The target is a DUF2290 domain-containing protein from Alphaproteobacteria.

Target sequence: MVSNGGISIKEYADLLETGACSAVFIDGSILNVEATFQDGNLESHRYFFIPSPFDENTMLSRPSHITLADWVKDSVELEGVEIFRSVGTFRSDCVRLSASNLEDPHPVSHMTFGSSDCRVPVKGPLSIAYFFHFVFDNFYRHYRRFWLNYSSHLSSGETEVTITGPERLQHHVHWDEP

Starting minibinder: EETFEFFGYKFELREDDDSEEVYAYDKDKDEWKLAFRLNNGFGEDLDEENMEELRKLLLIFFIVLYQ

Structure prediction before any mutation:
């Protein structure tokens, strides 16, 4: 279970072991991409990204015969939890049915930082490519120039605006297509 | 095992019941390293075109981080 404000190292290790996510990267970062389409249009999505609690070199030096989950458990036991970076989760969701639910109204498109109750309205749905742009811009800024060199042909933005007038009067997130 | 090239880098796809693992060839060390793992059961609502885009984005992600 993911705790408020982030996940514990034990929860991170559990995600690695169970595979309850779309992808695990070599640096130990975790990514999940779920999206549905209706008539070719992005209908809903649920994305999350969990940055690695380890620095890049630590994960690259992992012996090949040890799973990431076991490596994390061993590292916690040997060196303690204090050597790990704070692991903050980030989610980007577009959920249309929930927007009509009067008991728990929320923006159709929103980003969540830590707690599930901490929803920030955003302009609209994110394409998969724009989600990767967001990840690189905010979690891998030193590599952004290289990312743009390789990804310029894959940038296909979503133009739909789901944010409402009242939501725009709150703190919210907006972006323009690159 | 199926090898391929993408932007001049060599990759190898290893598939089993639970996941797809993509390894990248590190020519300096003459070894294959895990680049990323795609877990089955997640993203299954994506059609083939969107799934291919996700795979390409993951490949680029690796290339950018570990050139």
């Amino acid at each position: 279970m993911v705790s408020n404000g982030g996940i514990s190292i034990k929860e991170y290790a559990d995600l690695l072991e169970t595979g309850a996510c779309s992808a695990v990267f070599i640096d130990g970062s975790i990514l999940n991409v779920e999206a549905t389409f209706q008539d070719g249009n992005l209908e809903s999505h649920r994305y999350f990204f969990i940055p690695s609690p380890f620095d890049e070199n630590t994960m690259l030096s992992r012996p090949s015969h040890i799973t990431l989950a076991d490596w994390v458990k061993d590292s916690v036991e040997l060196e303690g939890v204090e050597i790990f970076r704070s692991v903050g989760t980030f989610r980007s969701d577009c959920v249309r049915l929930s927007a009509s639910n009067l008991e728990d109204p929320h923006p159709v498109s929103h980003m969540t930082f830590g707690s599930s109750d901490c929803r920030v309205p955003v302009k609209g749905p994110l394409s998969i490519a724009y989600f990767f742009h967001f990840v690189f811009d905010n979690f891998y800024r030193h590599y952004r120039r290289f990312w743009l060199n390789y990804s310029s042909h894959l940038s296909s933005g979503e133009t739909e605006v789901t944010i409402t007038g009242p939501e725009r009067l709150q703190h919210h997130v907006h972006w323009d297509e690159p | 095992e199926e090898t391929f090239e993408f932007f001049g880098y060599k990759f190898e796809l290893r598939e089993d019941d639970d996941s797809e693992e993509v390894y990248a060839y590190d020519k300096d060390k003459d070894e294959w390293k895990l680049a990323f793992r795609l877990n089955n059961g997640f993203g299954e609502d994506l059609d083939e075109e969107n799934m291919e885009e996700l795979r390409k984005l993951l490949l680029i992600f690796f290339i950018v981080l570990y050139q």

Every structure and every effect on binding described here comes from computation, not experiment.

Would L34W hurt the binder's grip on the target? The binder's L34, on its fourth strand, only grazes target I26. No, the predicted grip improves greatly, and this becomes the working design. The tryptophan lies against target V24, F25, I26, T67 and L68 and makes a backbone hydrogen bond with S64, which binder E31 now bonds to as well. Its broad ring probably covers surface that leucine cannot reach.

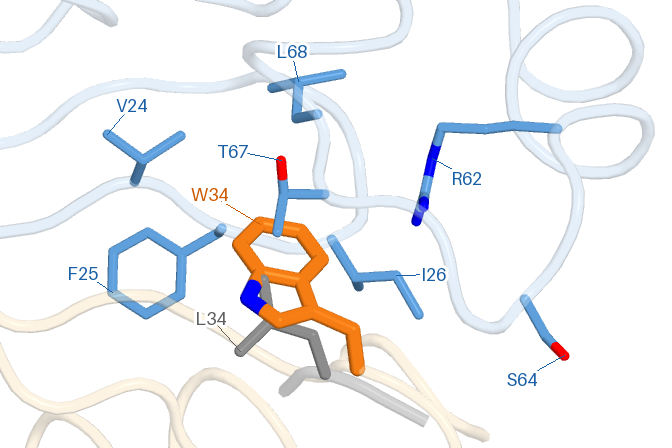
L34W, with the old side chain in gray, the new one in orange and target residues, including F25, I26 and L68, in blue. Dashes in these pictures mark polar contacts in a single prediction; the text goes by what most predictions agree on, which may be fewer bonds.

Would F7L, K33G and N39Y make the binder better? Loop residue F7 touches target Y150 and H153. On the fourth strand, K33 meets target I26 and S64, while N39 touches target G19 and hydrogen-bonds to the C21 and S22 backbones. Probably, yes, and all three changes carry forward. L7 and G33 give up contact, but Y39 reaches target L16 and trades the C21 bond for one to L16's backbone. That reach may explain the gain, though this trial cannot separate the changes.

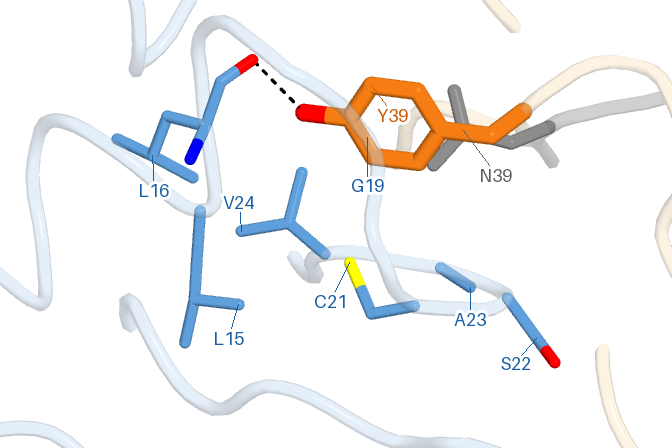
N39Y beside target L16, G19, C21 and S22.

Do Y23G, F36K and L54Q reduce the binder's affinity? Third-strand Y23 skims target H65 and T67, fourth-strand F36 rests on target F25, and helical L54 meets target V33 and F132. Yes, predicted affinity falls sharply, and no reliable bound arrangement emerges. Placing charged or polar groups against a greasy surface is a plausible cause.

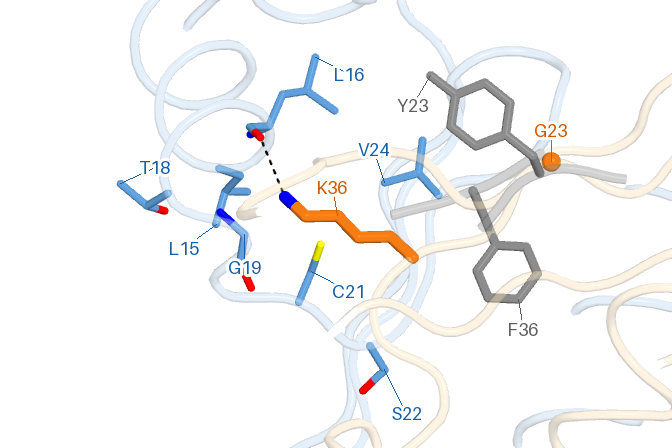
F36K and Y23G, shown with target L16, C21, S22 and V24.

Do E21H, W34S and Y39L make this a better binder? Third-strand E21 grazes target T67, W34 covers the patch around target I26, and Y39 bonds to target L16 and S22. No, the prediction is for a far worse one. S34 hardly reaches the target, L39 makes neither hydrogen bond, and H21 finds no lasting partner. Losing both aromatic residues probably loosens the fourth strand at two points.

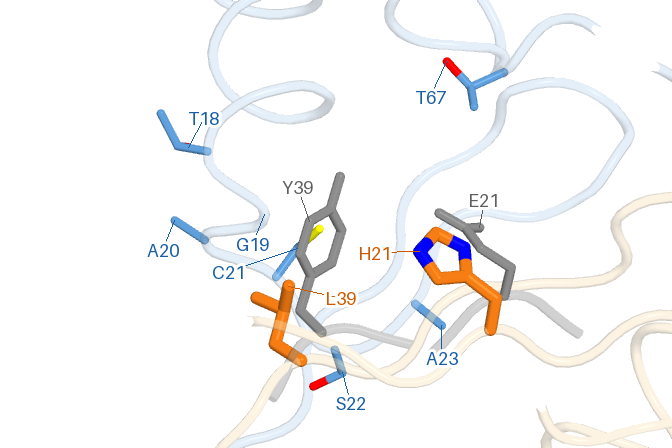
Y39L and E21H with target G19, A20, C21 and T67.

Would Y39F alone hurt the binder's grip? Y39 sits against target L16, G19 and C21 and hydrogen-bonds to the L16 and S22 backbones. Yes, binding is expected to weaken. Phenylalanine keeps the S22 bond and even adds contacts with target T18 and V24, but the L16 bond disappears. Since only a hydroxyl is removed, that bond seems to be worth more than the extra packing.

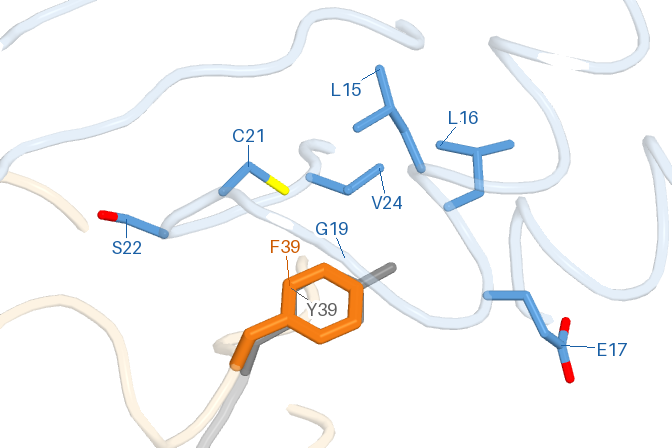
Y39F near target L16, G19, C21 and V24.

Would L7F, L57V and I60V improve the binder? L7 touches target Y150. In the helix, L57 nestles among target I128, A129, F132 and L154, and I60 meets target W147 and Y150. Probably not; it looks worse. F7 adds target H153 and V60 keeps its partners, but V57 loses target I128 and A129. Valine may be too short for this pocket, and it also favors helices less than leucine does.

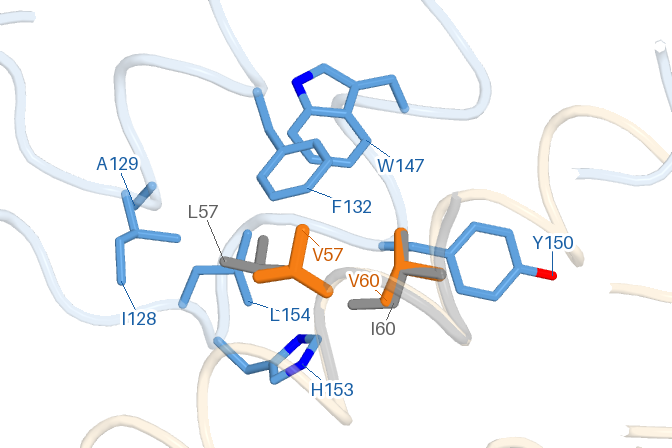
L57V and I60V among target I128, F132, W147 and Y150.

Do F36M, Y39V and L65F lower affinity? F36 leans on target F25, Y39 bonds to target L16, and L65, late in the helix, touches target F25 and Y140. Yes, computed affinity drops a long way. M36 still meets target F25, and F65 shifts toward target I26, D27 and Y143. V39 loses target L16 entirely, which probably contributes, given the Y39F result.

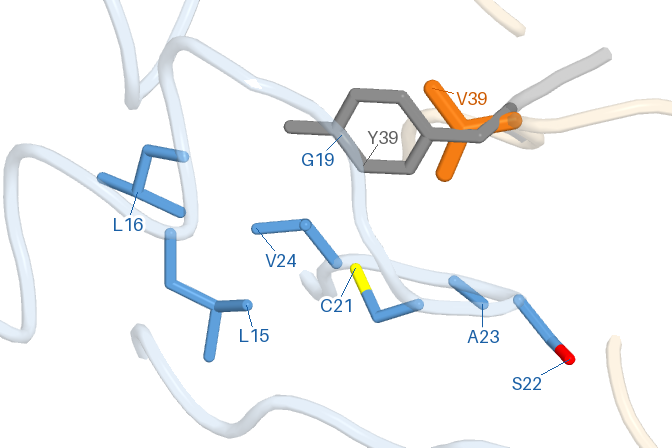
Y39V alongside target L16, G19, C21 and S22.

Does N50D make this a better binder? N50 sits early in the helix, against target F37. No, it is modelled as a worse one. Aspartate holds no steady contact, binder L46 loses target A35, and binder E53 loses its hydrogen bond to target S155. The two side chains are similar in size, so the likely problem is a negative charge beside a nonpolar ring.

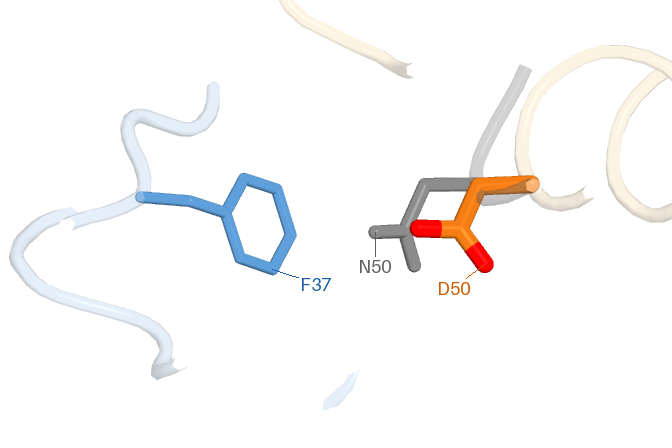
N50D next to target F37.

Would Y23T, E31Q and L57F loosen the binder's hold? Y23 skims target H65 and T67, fourth-strand E31 bonds to target S64, and L57 occupies the pocket by target I128 and A129. Yes, predicted binding weakens. T23 and Q31 make no stable contacts, and F57 moves toward target L31, F136 and W147. Binder W34 and Y39 also lose their bonds to target S64 and L16, hinting that the changes together disturb how the strand sits.

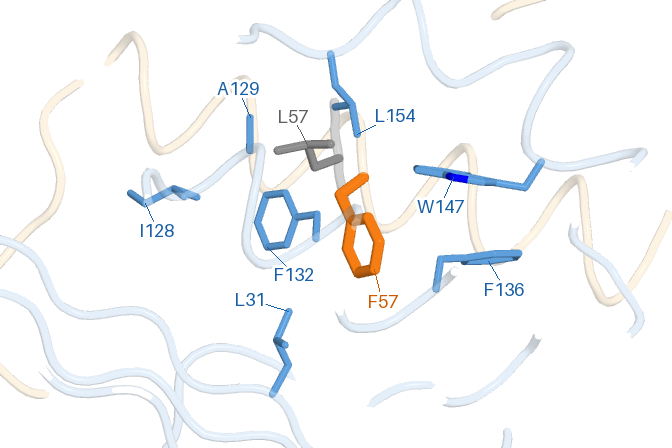
L57F among target L31, I128, F132, F136 and W147.

Would F36M, L38I and Y39H make the binder better? Along the fourth strand, F36 touches target F25, L38 brushes target S22 and A23, and Y39 bonds to target L16. Probably not; it looks about the same, and the working design stays. M36 and I38 keep those contacts, while H39 hydrogen-bonds to the target's L16 and C21 backbones. Histidine, another ring that can donate a hydrogen bond, may be standing in for tyrosine.

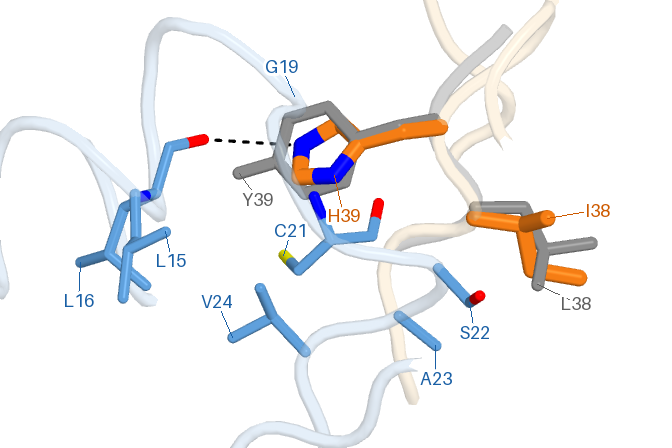
Y39H and L38I beside target L16, C21, S22 and A23.

Do F36R, E53A and L65F reduce affinity? F36 and L65 both touch target F25, with L65 also meeting target Y140, and helical E53 hydrogen-bonds to target S155. Yes, predicted affinity plunges, leaving no trustworthy placement for the binder. As in the trial with F36K, a charge beside target F25 is a suspect, but neither trial isolates it.

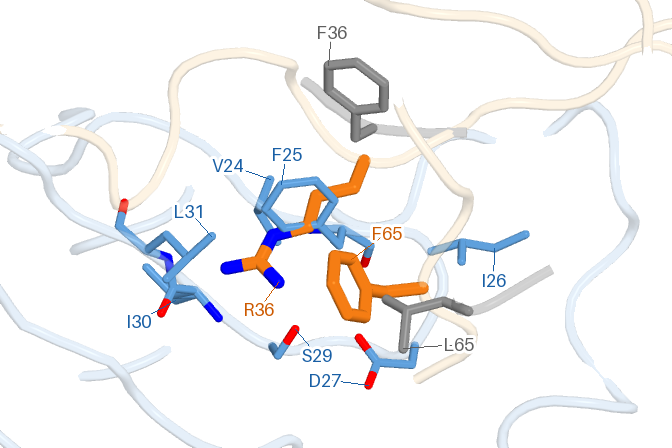
L65F and F36R laid onto the earlier design's pose, near target F25, I26 and D27.

Do E21L, F36L and F62K make this a better binder? E21 grazes target T67, while F36 and helical F62 cover target F25 and I26, respectively. No, it is predicted to be far worse, with no convincing complex to inspect. Lysine may be a poor partner for target I26, and the smaller side chain at binder position 36 could add to the damage.

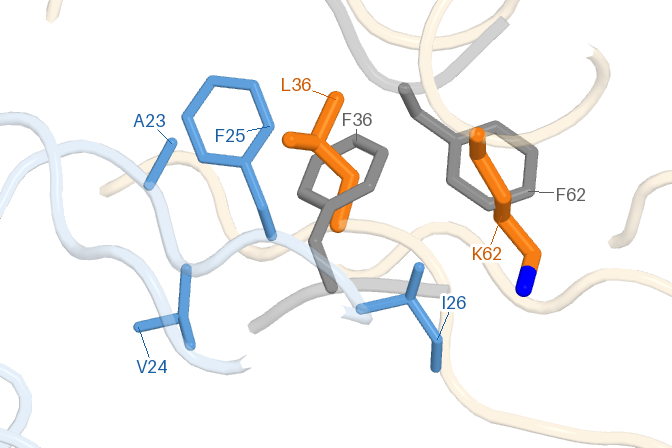
F36L and F62K with target A23, V24, F25 and I26.

Would R37Q, L46F and F62Y hurt the grip? Fourth-strand R37 both touches and pairs backbones with target V24, loop residue L46 meets target A35, F37 and I128, and F62 rests on target I26. Yes, modelled binding weakens greatly. Yet F46 and Y62 keep the same partners, and Q37 keeps the backbone bond. Only some packing against target V24 and F25 goes, so the contacts do not explain so large a drop.

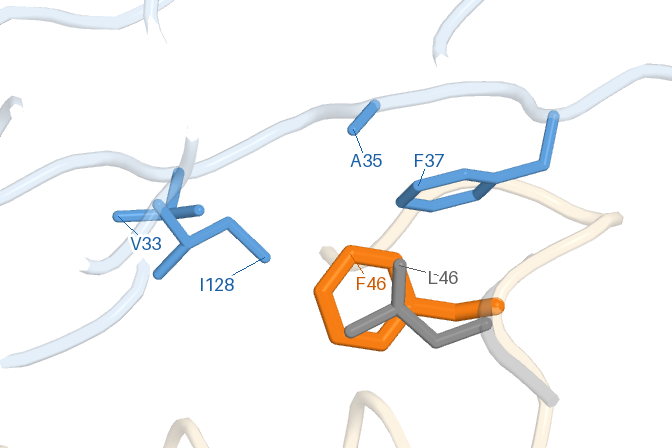
L46F among target V33, A35, F37 and I128.

Would E1M, G43T and F61A improve the binder? Terminal E1 has no regular target partner, loop residue G43 grazes target V33, and helical F61 spans target F25, L31, F132, F136 and Y140. Probably, yes, and all three join the working design. M1 stays unengaged, T43 settles on target S22, and A61 keeps only target F136. Other contacts fade too, including binder F36 with target F25. Perhaps alanine relieves crowding or threonine steadies the loop, but the contacts leave the cause open.

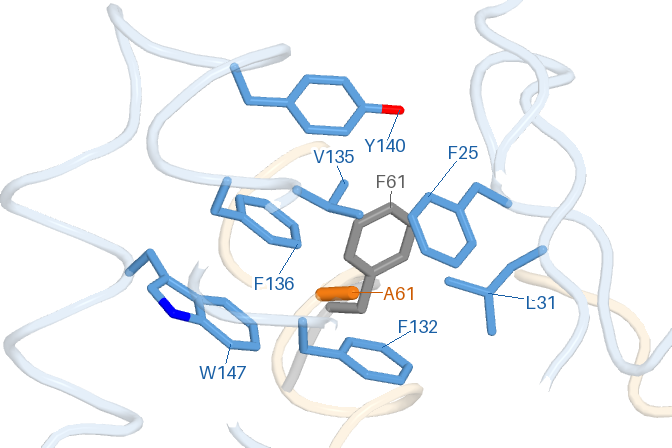
F61A facing target F25, L31, F132, F136 and Y140.

Does L7F on its own reduce affinity? The binder's L7 touches target Y150 from its loop. No, predicted affinity seems steady, and leucine stays. Phenylalanine adds target H153, but that contact apparently counts for little.

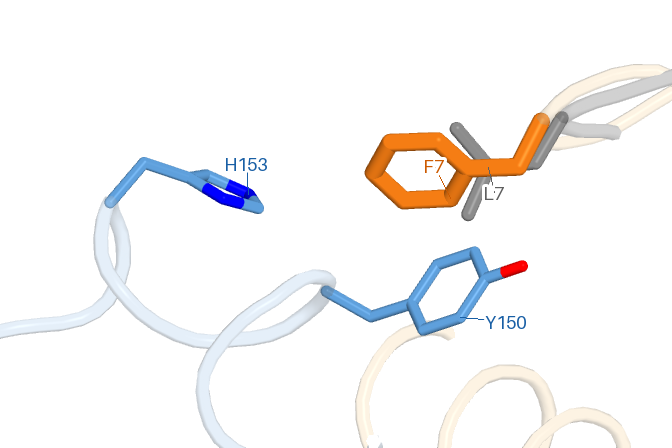
L7F beside target Y150 and H153.

The best design overall carries E1M, F7L, K33G, L34W, N39Y, G43T and F61A, and is predicted to bind far better than the start, with a confidently modelled interface.

Final sequence: METFEFLGYKFELREDDDSEEVYAYDKDKDEWGWAFRLYNGFTEDLDEENMEELRKLLLIAFIVLYQ

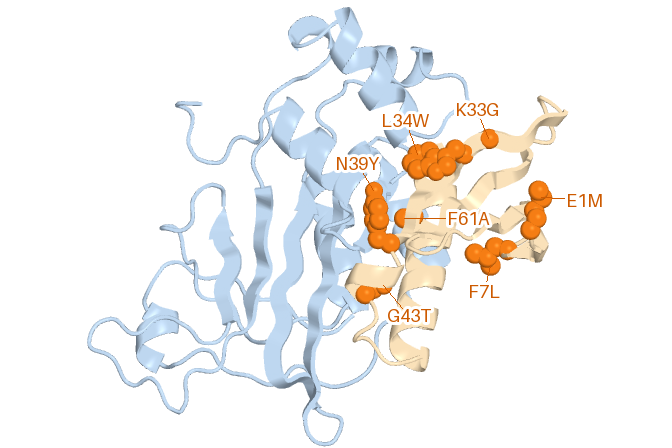
The final complex, with the target in pale blue, the binder in pale orange and side chains that differ from the start as orange spheres.

The predictions favor a binder strand that pairs with the target's backbone at S22, V24 and I26, anchored by two rings. Tryptophan at binder position 34 gives the clearest gain. Position 39 does best with a ring that can hydrogen-bond to the backbone of target L16, meaning tyrosine or possibly histidine.

They also favor a hydrophobic helix face, with binder L54, L57, L58, I60, V64 and L65 covering the aromatic surface around target F25, F132, F136 and W147. Bigger is not always better there: alanine serves at binder position 61, and designs with valine or phenylalanine at 57 trail those with leucine. Avoid aspartate at binder position 50 and small side chains at the two strand anchors. Charged or polar replacements at binder positions 36, 54 and 62 also look risky, although that evidence comes only from combined changes.